Changing a nanobody against a Persicobacter IPExxxVDY family protein

The surface that this nanobody covered on its target, an IPExxxVDY family protein from Persicobacter, combined strands and loops, with aromatic and aliphatic side chains lying among charged ones.

Target sequence: MKKRRLLVENNYDFQLMGIVAPMRAYKMVWYINQAMRIAFAKQKECTVHPFGREPIDISFYTYEAPYGNYRFIENRAVKSPKGEIHYLIPELKEFDFLLYVQGEMHKDYFERLKNGLEQLSIVHYFKIFEVDRIKAKENLIF

Starting nanobody sequence: DVQLVESGGGLVQPGGSLRLSCAASESIAKIRAMAWYRQGPGEQRELVAVILLRGWQDYADSVKGRFTISRDNAKNMVYLLMSNLRPEDTAVYYCNRLQRDPWGQGTQVTVSS

Structure prediction before any mutation:
Amino acid sequence: MKKRRLLVENNYDFQLMGIVAPMRAYKMVWYINQAMRIAFAKQKECTVHPFGREPIDISFYTYEAPYGNYRFIENRAVKSPKGEIHYLIPELKEFDFLLYVQGEMHKDYFERLKNGLEQLSIVHYFKIFEVDRIKAKENLIF
Amino acid sequence: DVQLVESGGGLVQPGGSLRLSCAASESIAKIRAMAWYRQGPGEQRELVAVILLRGWQDYADSVKGRFTISRDNAKNMVYLLMSNLRPEDTAVYYCNRLQRDPWGQGTQVTVSS
């Protein structure tokens, strides 16, 4: 039998933070780059194919480090030609931005990020998620 | 500035329930996040519960399953329903827009047998 099949599941080896802030993505990225002393750079929009939903275009920034890759993601998808509003992670639709870290992660990087965000009055709220508990987590693999 | 007035605190026995209320002086209908904090004797103020504008909620681990935050945007009210209260829940409770001045006076909750 095989089933190694119950063994075939997506590996969610990344950490995820959600951010509530009433500002444009480029400004939020600027603040994060200053606080973390890193260089998120905007990328071409990526088309994501959520299971059971229409394809959506996602705006995001990346920063590659020797020990991991960082993505800063606008959770609200680029507006479709029909004007419909879609979210990369619908259950987190109230979070404006998702910060995703794949690979080896130094503890002090998250602490520095947390401290930096806590000092920004324009950040209304942020939360570090346990990715395994997010229903649409496979949408984050793009 | 939005003024926030907390009420509903009191003395209650362990296992009891209380419903805290927070009245805002201005509309909260477009305020993205409302929260309850608490500060025990000699402690720093800590986040207890948060509710976002469209209903997303989160809670401190110490109160999950026992406390429920809600908001009534039409009445400019935020609530905290506290059940199965414990002595360690004793604190002054504050409603706030996530660490923003000004803070209200708070409402005292005392859980004691």
């Amino acid at each position: 039998m095989k089933k190694r099949r119950l063994l075939v599941e997506n590996n969610y080896d990344f950490q995820l933070m959600g951010i509530v802030a009433p500002m444009r993505a480029y400004k939020m990225v600027w603040y994060i780059n200053q606080a973390m002393r890193i260089a998120f750079a905007k990328q071409k929009e990526c088309t994501v194919h959520p299971f059971g939903r229409e394809p959506i275009d996602i705006s995001f920034y990346t920063y590659e480090a020797p020990y991991g890759n960082y993505r800063f993601i606008e959770n609200r998808a680029v507006k479709s030609p029909k004007g419909e509003i879609h979210y990369l992670i619908p259950e987190l639709k109230e979070f404006d931005f998702l910060l995703y870290v794949q690979g080896e992660m130094h503890k002090d990087y998250f602490e520095r990020l947390k401290n930096g965000l806590e000092q920004l009055s324009i950040v209304h709220y942020f939360k570090i998620f346990e990715v395994d508990r997010i229903k649409a987590k496979e949408n984050l693999i793009f | 500035d939005v003024q926030l007035v907390e009420s509903g605190g009191g003395l209650v026995q362990p296992g009891g329930s209380l419903r805290l209320s927070c009245a805002a002086s201005e509309s909260i209908a477009k305020i993205r996040a409302m929260a309850w904090y608490r500060q025990g004797p000699g402690e720093q103020r800590e986040l207890v519960a948060v509710i976002l504008l469209r209903g997303w909620q989160d809670y401190a681990d110490s109160v999950k399953g026992r406390f429920t935050i809600s908001r009534d945007n039409a009445k400019n009210m935020v609530y905290l329903l506290m059940s199965n209260l414990r002595p360690e829940d004793t604190a002054v409770y504050y409603c706030n827009r996530l660490q923003r001045d000004p803070w209200g006076q708070g409402t005292q909750v005392t859980v004691s047998s």

On the target, strands supplied V20, D96, H124, Y125, K127 and F129, while loops supplied A21, P22, E91 through F95, S121 and V123. Residues are numbered sequentially along each chain, without an antibody numbering scheme. Every structure and every effect on binding came from a computer prediction, and none was measured. Each variant was made from, and compared with, the best design up to that point, called the parent sequence.

Variant 1. L52E replaced a leucine in the binder's CDR2 that rested against target E94 and F95. Given this change, predicted binding dropped sharply, and the parent sequence was kept. The variant could not be placed reliably on the target, so its contacts were unknown. Glutamate probably removed a nonpolar contact with F95 while bringing a negative charge close to E94.

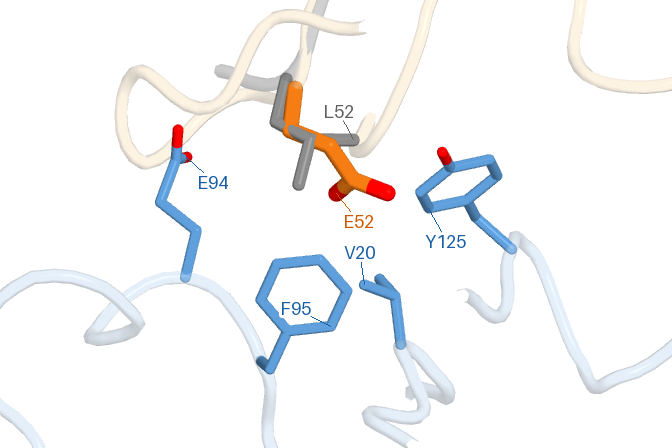
L52E laid onto the parent's pose near target V20, E94, F95 and Y125, with the old side chain gray, the new one orange and target residues blue. These views use one predicted model apiece and draw its polar contacts as dashes; a bond that most other predictions lack is treated as absent in the text.

Variant 2. D58Q altered a CDR2 aspartate that hydrogen-bonded to target Y125 and lay against target K127, forming a salt bridge with it. Under this change, the modelled interface became weaker, and D58 stayed. The glutamine still touched K127 and hydrogen-bonded to both residues, but the salt bridge was gone. A neutral hydrogen bond apparently could not replace the attraction between opposite charges.

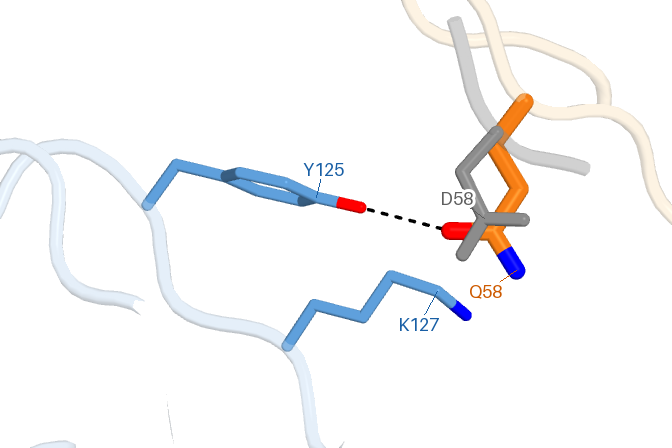
D58Q beside target Y125 and K127.

Variant 3. L53H changed a CDR2 residue that met target E94 through a backbone hydrogen bond. When it was introduced, the complex was predicted to be weaker, and the change was dropped. Histidine kept the backbone bond, and binder W56 even gained a packing contact with E94, so the contacts did not explain the loss.

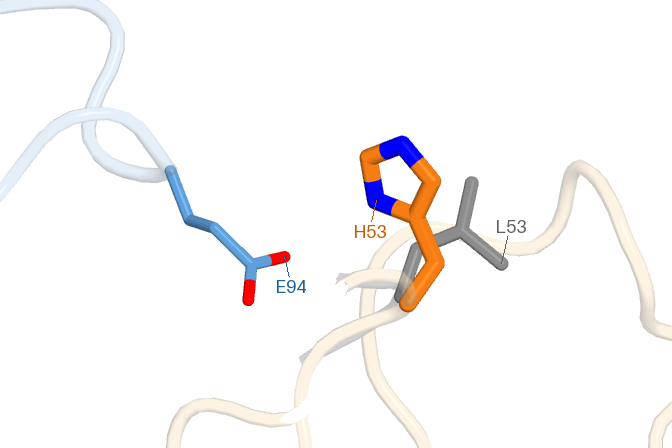
L53H beside target E94.

Variant 4. R32I+R54I+L98I put an isoleucine into each CDR. Binder R32 had touched target V20 and H124, hydrogen-bonded to the E94 backbone and formed a salt bridge with D96. Binder R54 had contacted target Y87, K93 and E94, and binder L98 had leaned on target Y125. Computed binding fell steeply, and the set was discarded. No dependable arrangement of the complex emerged. Losing the polar bonds of R32 was a plausible cause, but the three changes could not be separated.

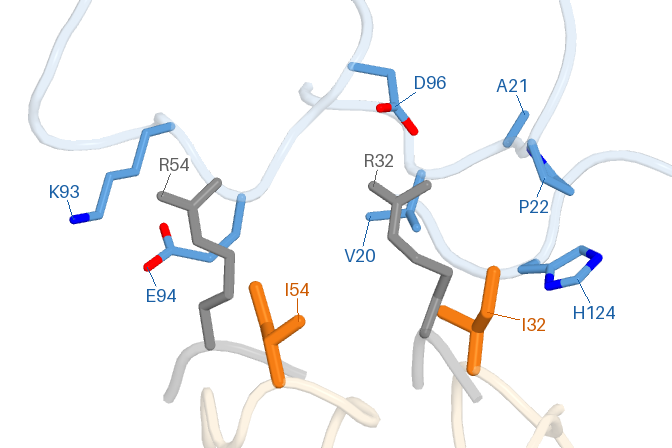
R32I and R54I with target V20, K93, E94, D96 and H124.

Variant 5. W56S shrank a CDR2 tryptophan that lay across target F95, Y125, K127 and F129 and made a backbone hydrogen bond to target E94. Under this change, the predicted interface became far weaker, so W56 remained. The binder's position was now uncertain. Serine could offer the same backbone atoms, which suggested that the missing element was the broad ring covering the target's aromatic patch.

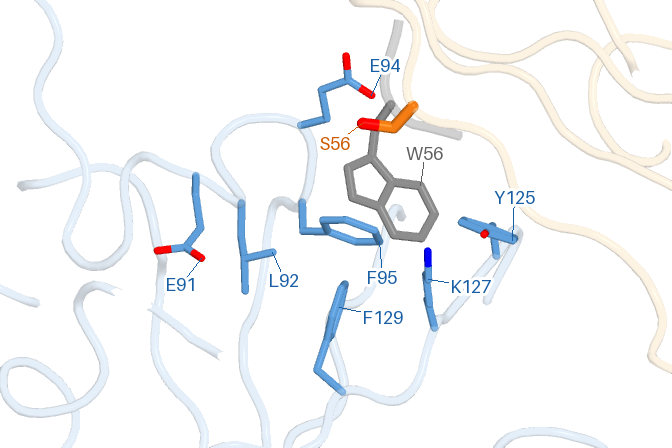
W56S with target E94, F95, Y125, K127 and F129.

Variant 6. V50Y+L52I+L53V changed three CDR2 residues: V50 touched target Y125, L52 touched target E94 and F95, and L53 bonded to E94 through the backbone. With these introduced, the modelled complex was much weaker, and the parent sequence stood. There was no trustworthy structure to inspect. Tyrosine may have crowded Y125, or isoleucine and valine, which branch right next to the backbone, may have distorted the loop.

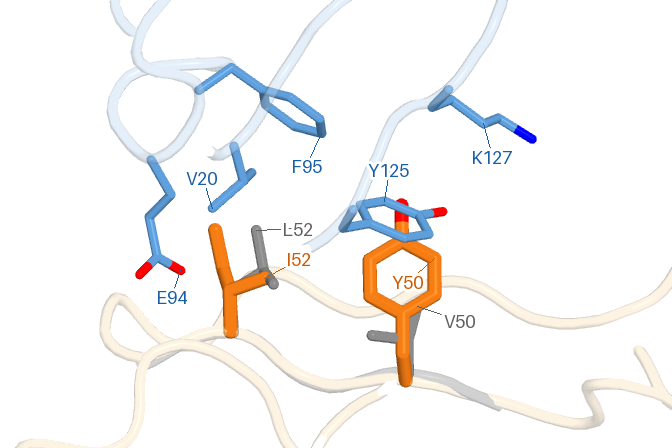
L52I and V50Y laid onto the parent's pose near target V20, E94, F95, Y125 and K127.

Variant 7. R54L replaced a CDR2 arginine that hydrogen-bonded to target Y87, lay against target K93 and E94, and made a backbone hydrogen bond to E94. Given this change, predicted binding rose, and the variant became the parent sequence. Leucine gave up Y87 and K93 but kept both kinds of contact with E94, against which binder W56 now also packed. The arginine's positive charge had been close to that of K93. The gain probably came from relieving this repulsion with a residue that left the loop's backbone bonds intact.

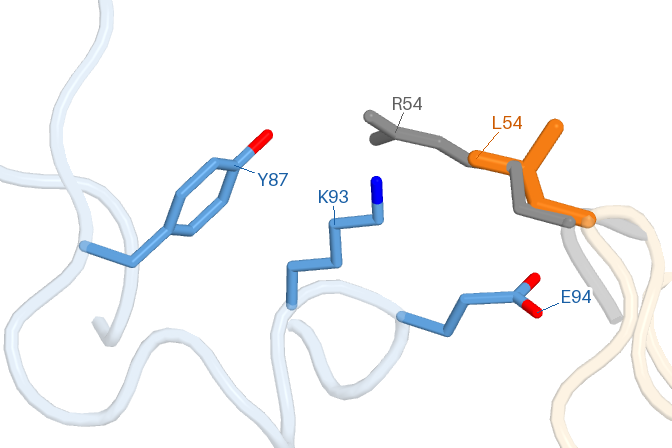
R54L with target Y87, K93 and E94.

Variant 8. R32M+A33S+V50M altered the CDR1 arginine that engaged target V20, E94, D96 and H124, the adjacent alanine that grazed target H124 and Y125, and the CDR2 valine resting on Y125. Under these changes, the computed interface became far weaker, and none was kept. The prediction did not settle on a binding geometry. Methionine is long like arginine but cannot form a salt bridge with D96, which may have mattered, although either other change could have contributed.

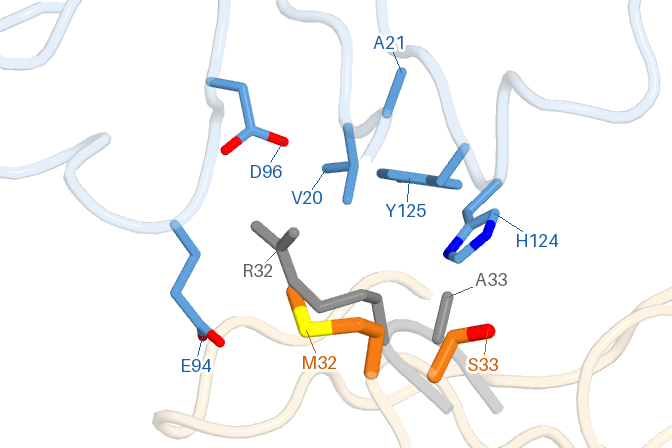
R32M and A33S with target V20, E94, D96, H124 and Y125.

Variant 9. Q99R changed a CDR3 glutamine that had no consistent contact with the target. When it was introduced, the predicted strength of the complex was about the same, and the parent sequence kept Q99. Arginine found no lasting partner either, so its charge probably lay too far from the target to matter.

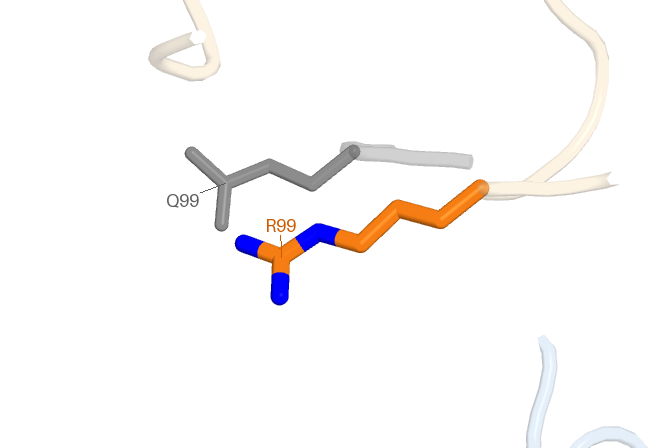
Q99R, with no target residue near enough to be drawn.

Variant 10. A33S, this time alone, added a hydroxyl to the CDR1 alanine that lightly touched target H124 and Y125. Predicted binding dropped, and alanine was retained. Serine brushed only H124. A polar group may have been poorly accommodated beside these rings, though such faint contacts gave little evidence. The loss was smaller than in variant 8, suggesting that R32M, V50M or both had added to the damage there.

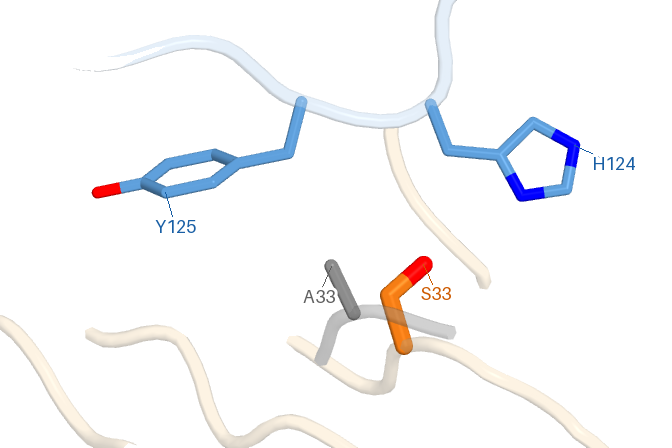
A33S beside target H124 and Y125.

Variant 11. K30S+Q57T+L98V changed K30 in CDR1 and Q57 in CDR2, neither in regular contact with the target, and L98 in CDR3, which lay against target Y125. Under these changes, the modelled interface became stronger, and all three joined R54L in the parent sequence. S30 and T57 made no persistent contacts, the shorter V98 only skimmed target H124 and Y125, and binder W56 lost its packing against target E94. These contacts did not account for the gain, and no single change could be credited.

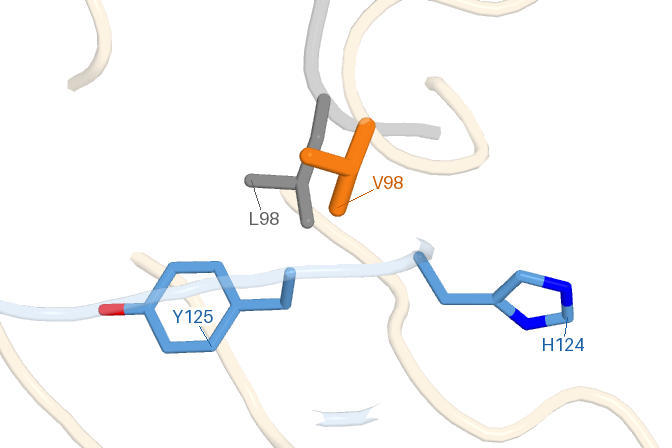
L98V beside target H124 and Y125.

Variant 12. L52Y+L54R+R100D spanned CDR2 and CDR3. In the current parent sequence, L52 nestled among target V20, E94, F95 and Y125, L54 held target E94, and R100 hydrogen-bonded to the backbone of target S121 and V123. With the changes introduced, the complex was predicted to be far weaker, and they were set aside. No reliable contacts could be read. Tyrosine may have been too bulky, arginine presumably restored the repulsion with target K93, and aspartate could not donate hydrogen bonds as R100 had.

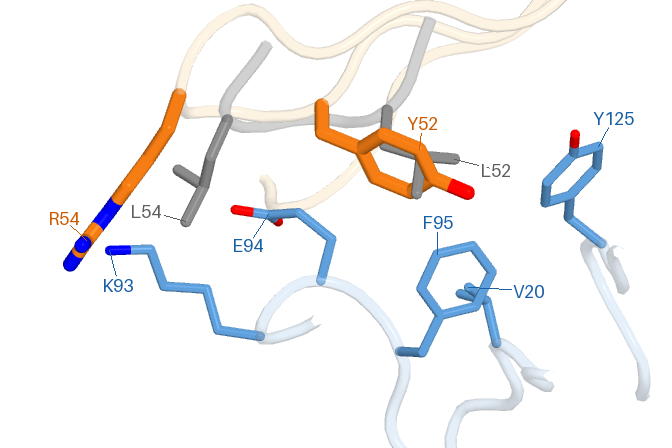
L52Y and L54R with target V20, K93, E94, F95 and Y125.

Variant 13. L54T replaced the CDR2 leucine that touched target E94 and made a backbone hydrogen bond to it. Given this change, computed binding dropped greatly, and L54 stayed. Threonine still touched E94, and binder W56 regained its packing there, but binder residues 53, 54 and 55 all lost their backbone bonds to E94. Binder L52 also came away from target F95. Threonine's branch next to the backbone probably reshaped the turn, showing how a single side chain could disturb its neighbours' contacts.

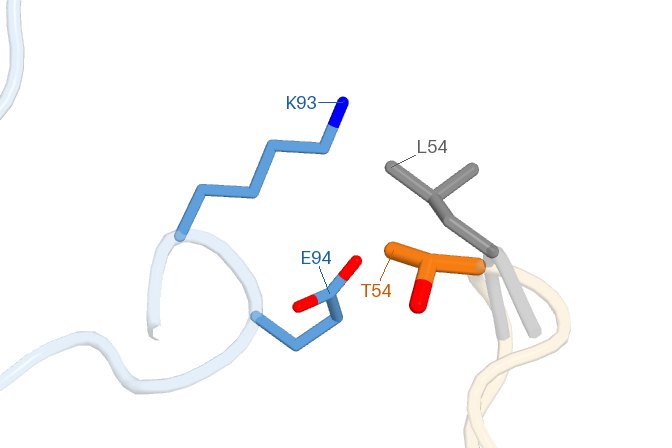
L54T beside target K93 and E94.

Variant 14. V50F+D58Q+R100A changed the binder valine on target Y125, the aspartate paired with target K127, and the arginine bonded to the backbone of target S121 and V123. Under these changes, the predicted interface became much weaker, and the parent sequence was unchanged. How the variant would sit on the target was unclear. D58Q had already been unfavorable alone, and a bulky phenylalanine or the loss of the arginine's bonds may have compounded that.

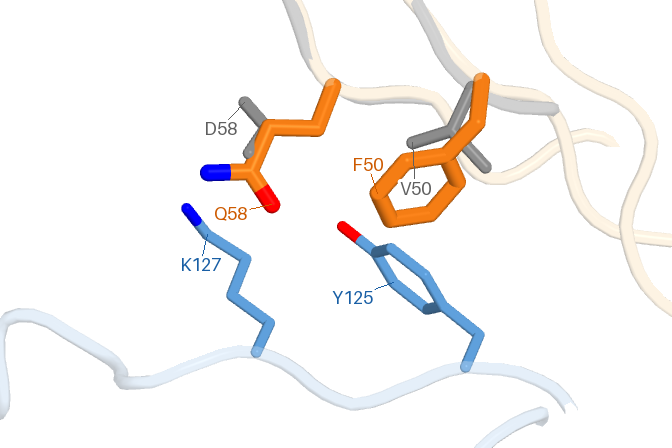
D58Q and V50F laid onto the parent's pose near target Y125 and K127.

Variant 15. A29S+L54E+Q99R changed binder A29 and Q99, which lacked stable target contacts, along with the leucine lying against target E94. When these were introduced, the modelled complex was about as tight as before, and they were not carried forward. S29 and R99 found no steady partners, while E54 kept both the packing and the backbone bond to E94. Glutamate, like leucine, is neither positive nor branched next to the backbone, which may explain why it was tolerated in this combination.

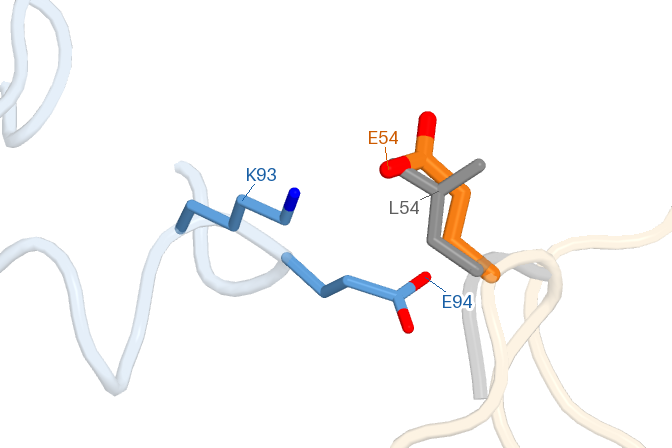
L54E beside target K93 and E94.

Variant 16. R32V+L54Y+W56E replaced the binder arginine contacting target V20, E94 and D96, the leucine on E94, and the tryptophan spanning target F95, Y125, K127 and F129. Predicted binding fell heavily, and the parent sequence was retained. The variant had no well-defined placement. Putting a charge where the tryptophan had covered aromatic rings was a likely cause, in line with W56S, though the other changes may have shared in the loss.

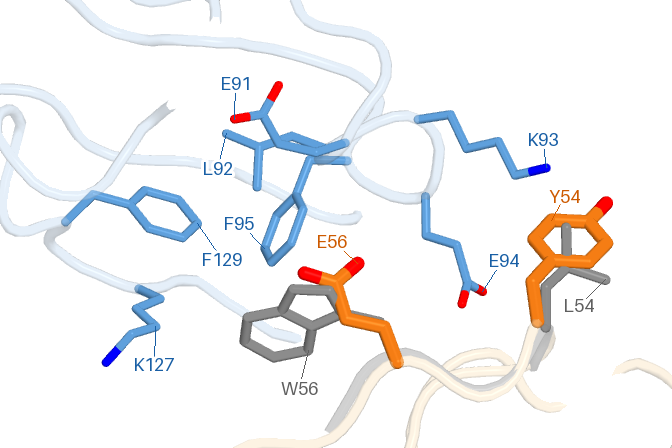
W56E and L54Y with target K93, E94, F95, K127 and F129.

The best design overall was variant 11, which carried K30S+R54L+Q57T+L98V and was predicted to bind far better than the starting nanobody.

Final sequence: DVQLVESGGGLVQPGGSLRLSCAASESIASIRAMAWYRQGPGEQRELVAVILLLGWTDYADSVKGRFTISRDNAKNMVYLLMSNLRPEDTAVYYCNRVQRDPWGQGTQVTVSS

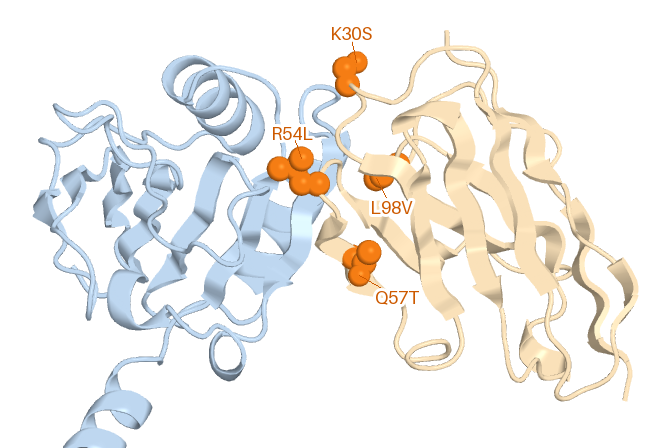
The whole final complex, with the target pale blue, the binder pale orange and the side chains that differ from the start as orange spheres.

The predictions favored a binder whose CDR2 backbone, from residue 53 through 56, hydrogen-bonded to target E94. Around that turn, they favored the large aromatic W56 over target F95, Y125, K127 and F129, a nonpolar leucine at 52, and leucine over histidine at 53. Binder position 54 did well with leucine and appeared to accept glutamate, whereas arginine beside target K93 was worse and threonine much worse.

Charged binder residues completed the interface. An acidic D58 suited target K127, R32 paired with target D96, and R100 reached the backbone of target S121 and V123. The case for both arginines, and for a compact V50 on target Y125, was less direct, because they were changed only in combinations. Likewise, S30, T57 and V98 were favored only as a group. The predictions argued against shrinking binder W56, neutralizing D58, putting an acid at 52 or a hydroxyl at 33, and disturbing the CDR2 turn that held target E94.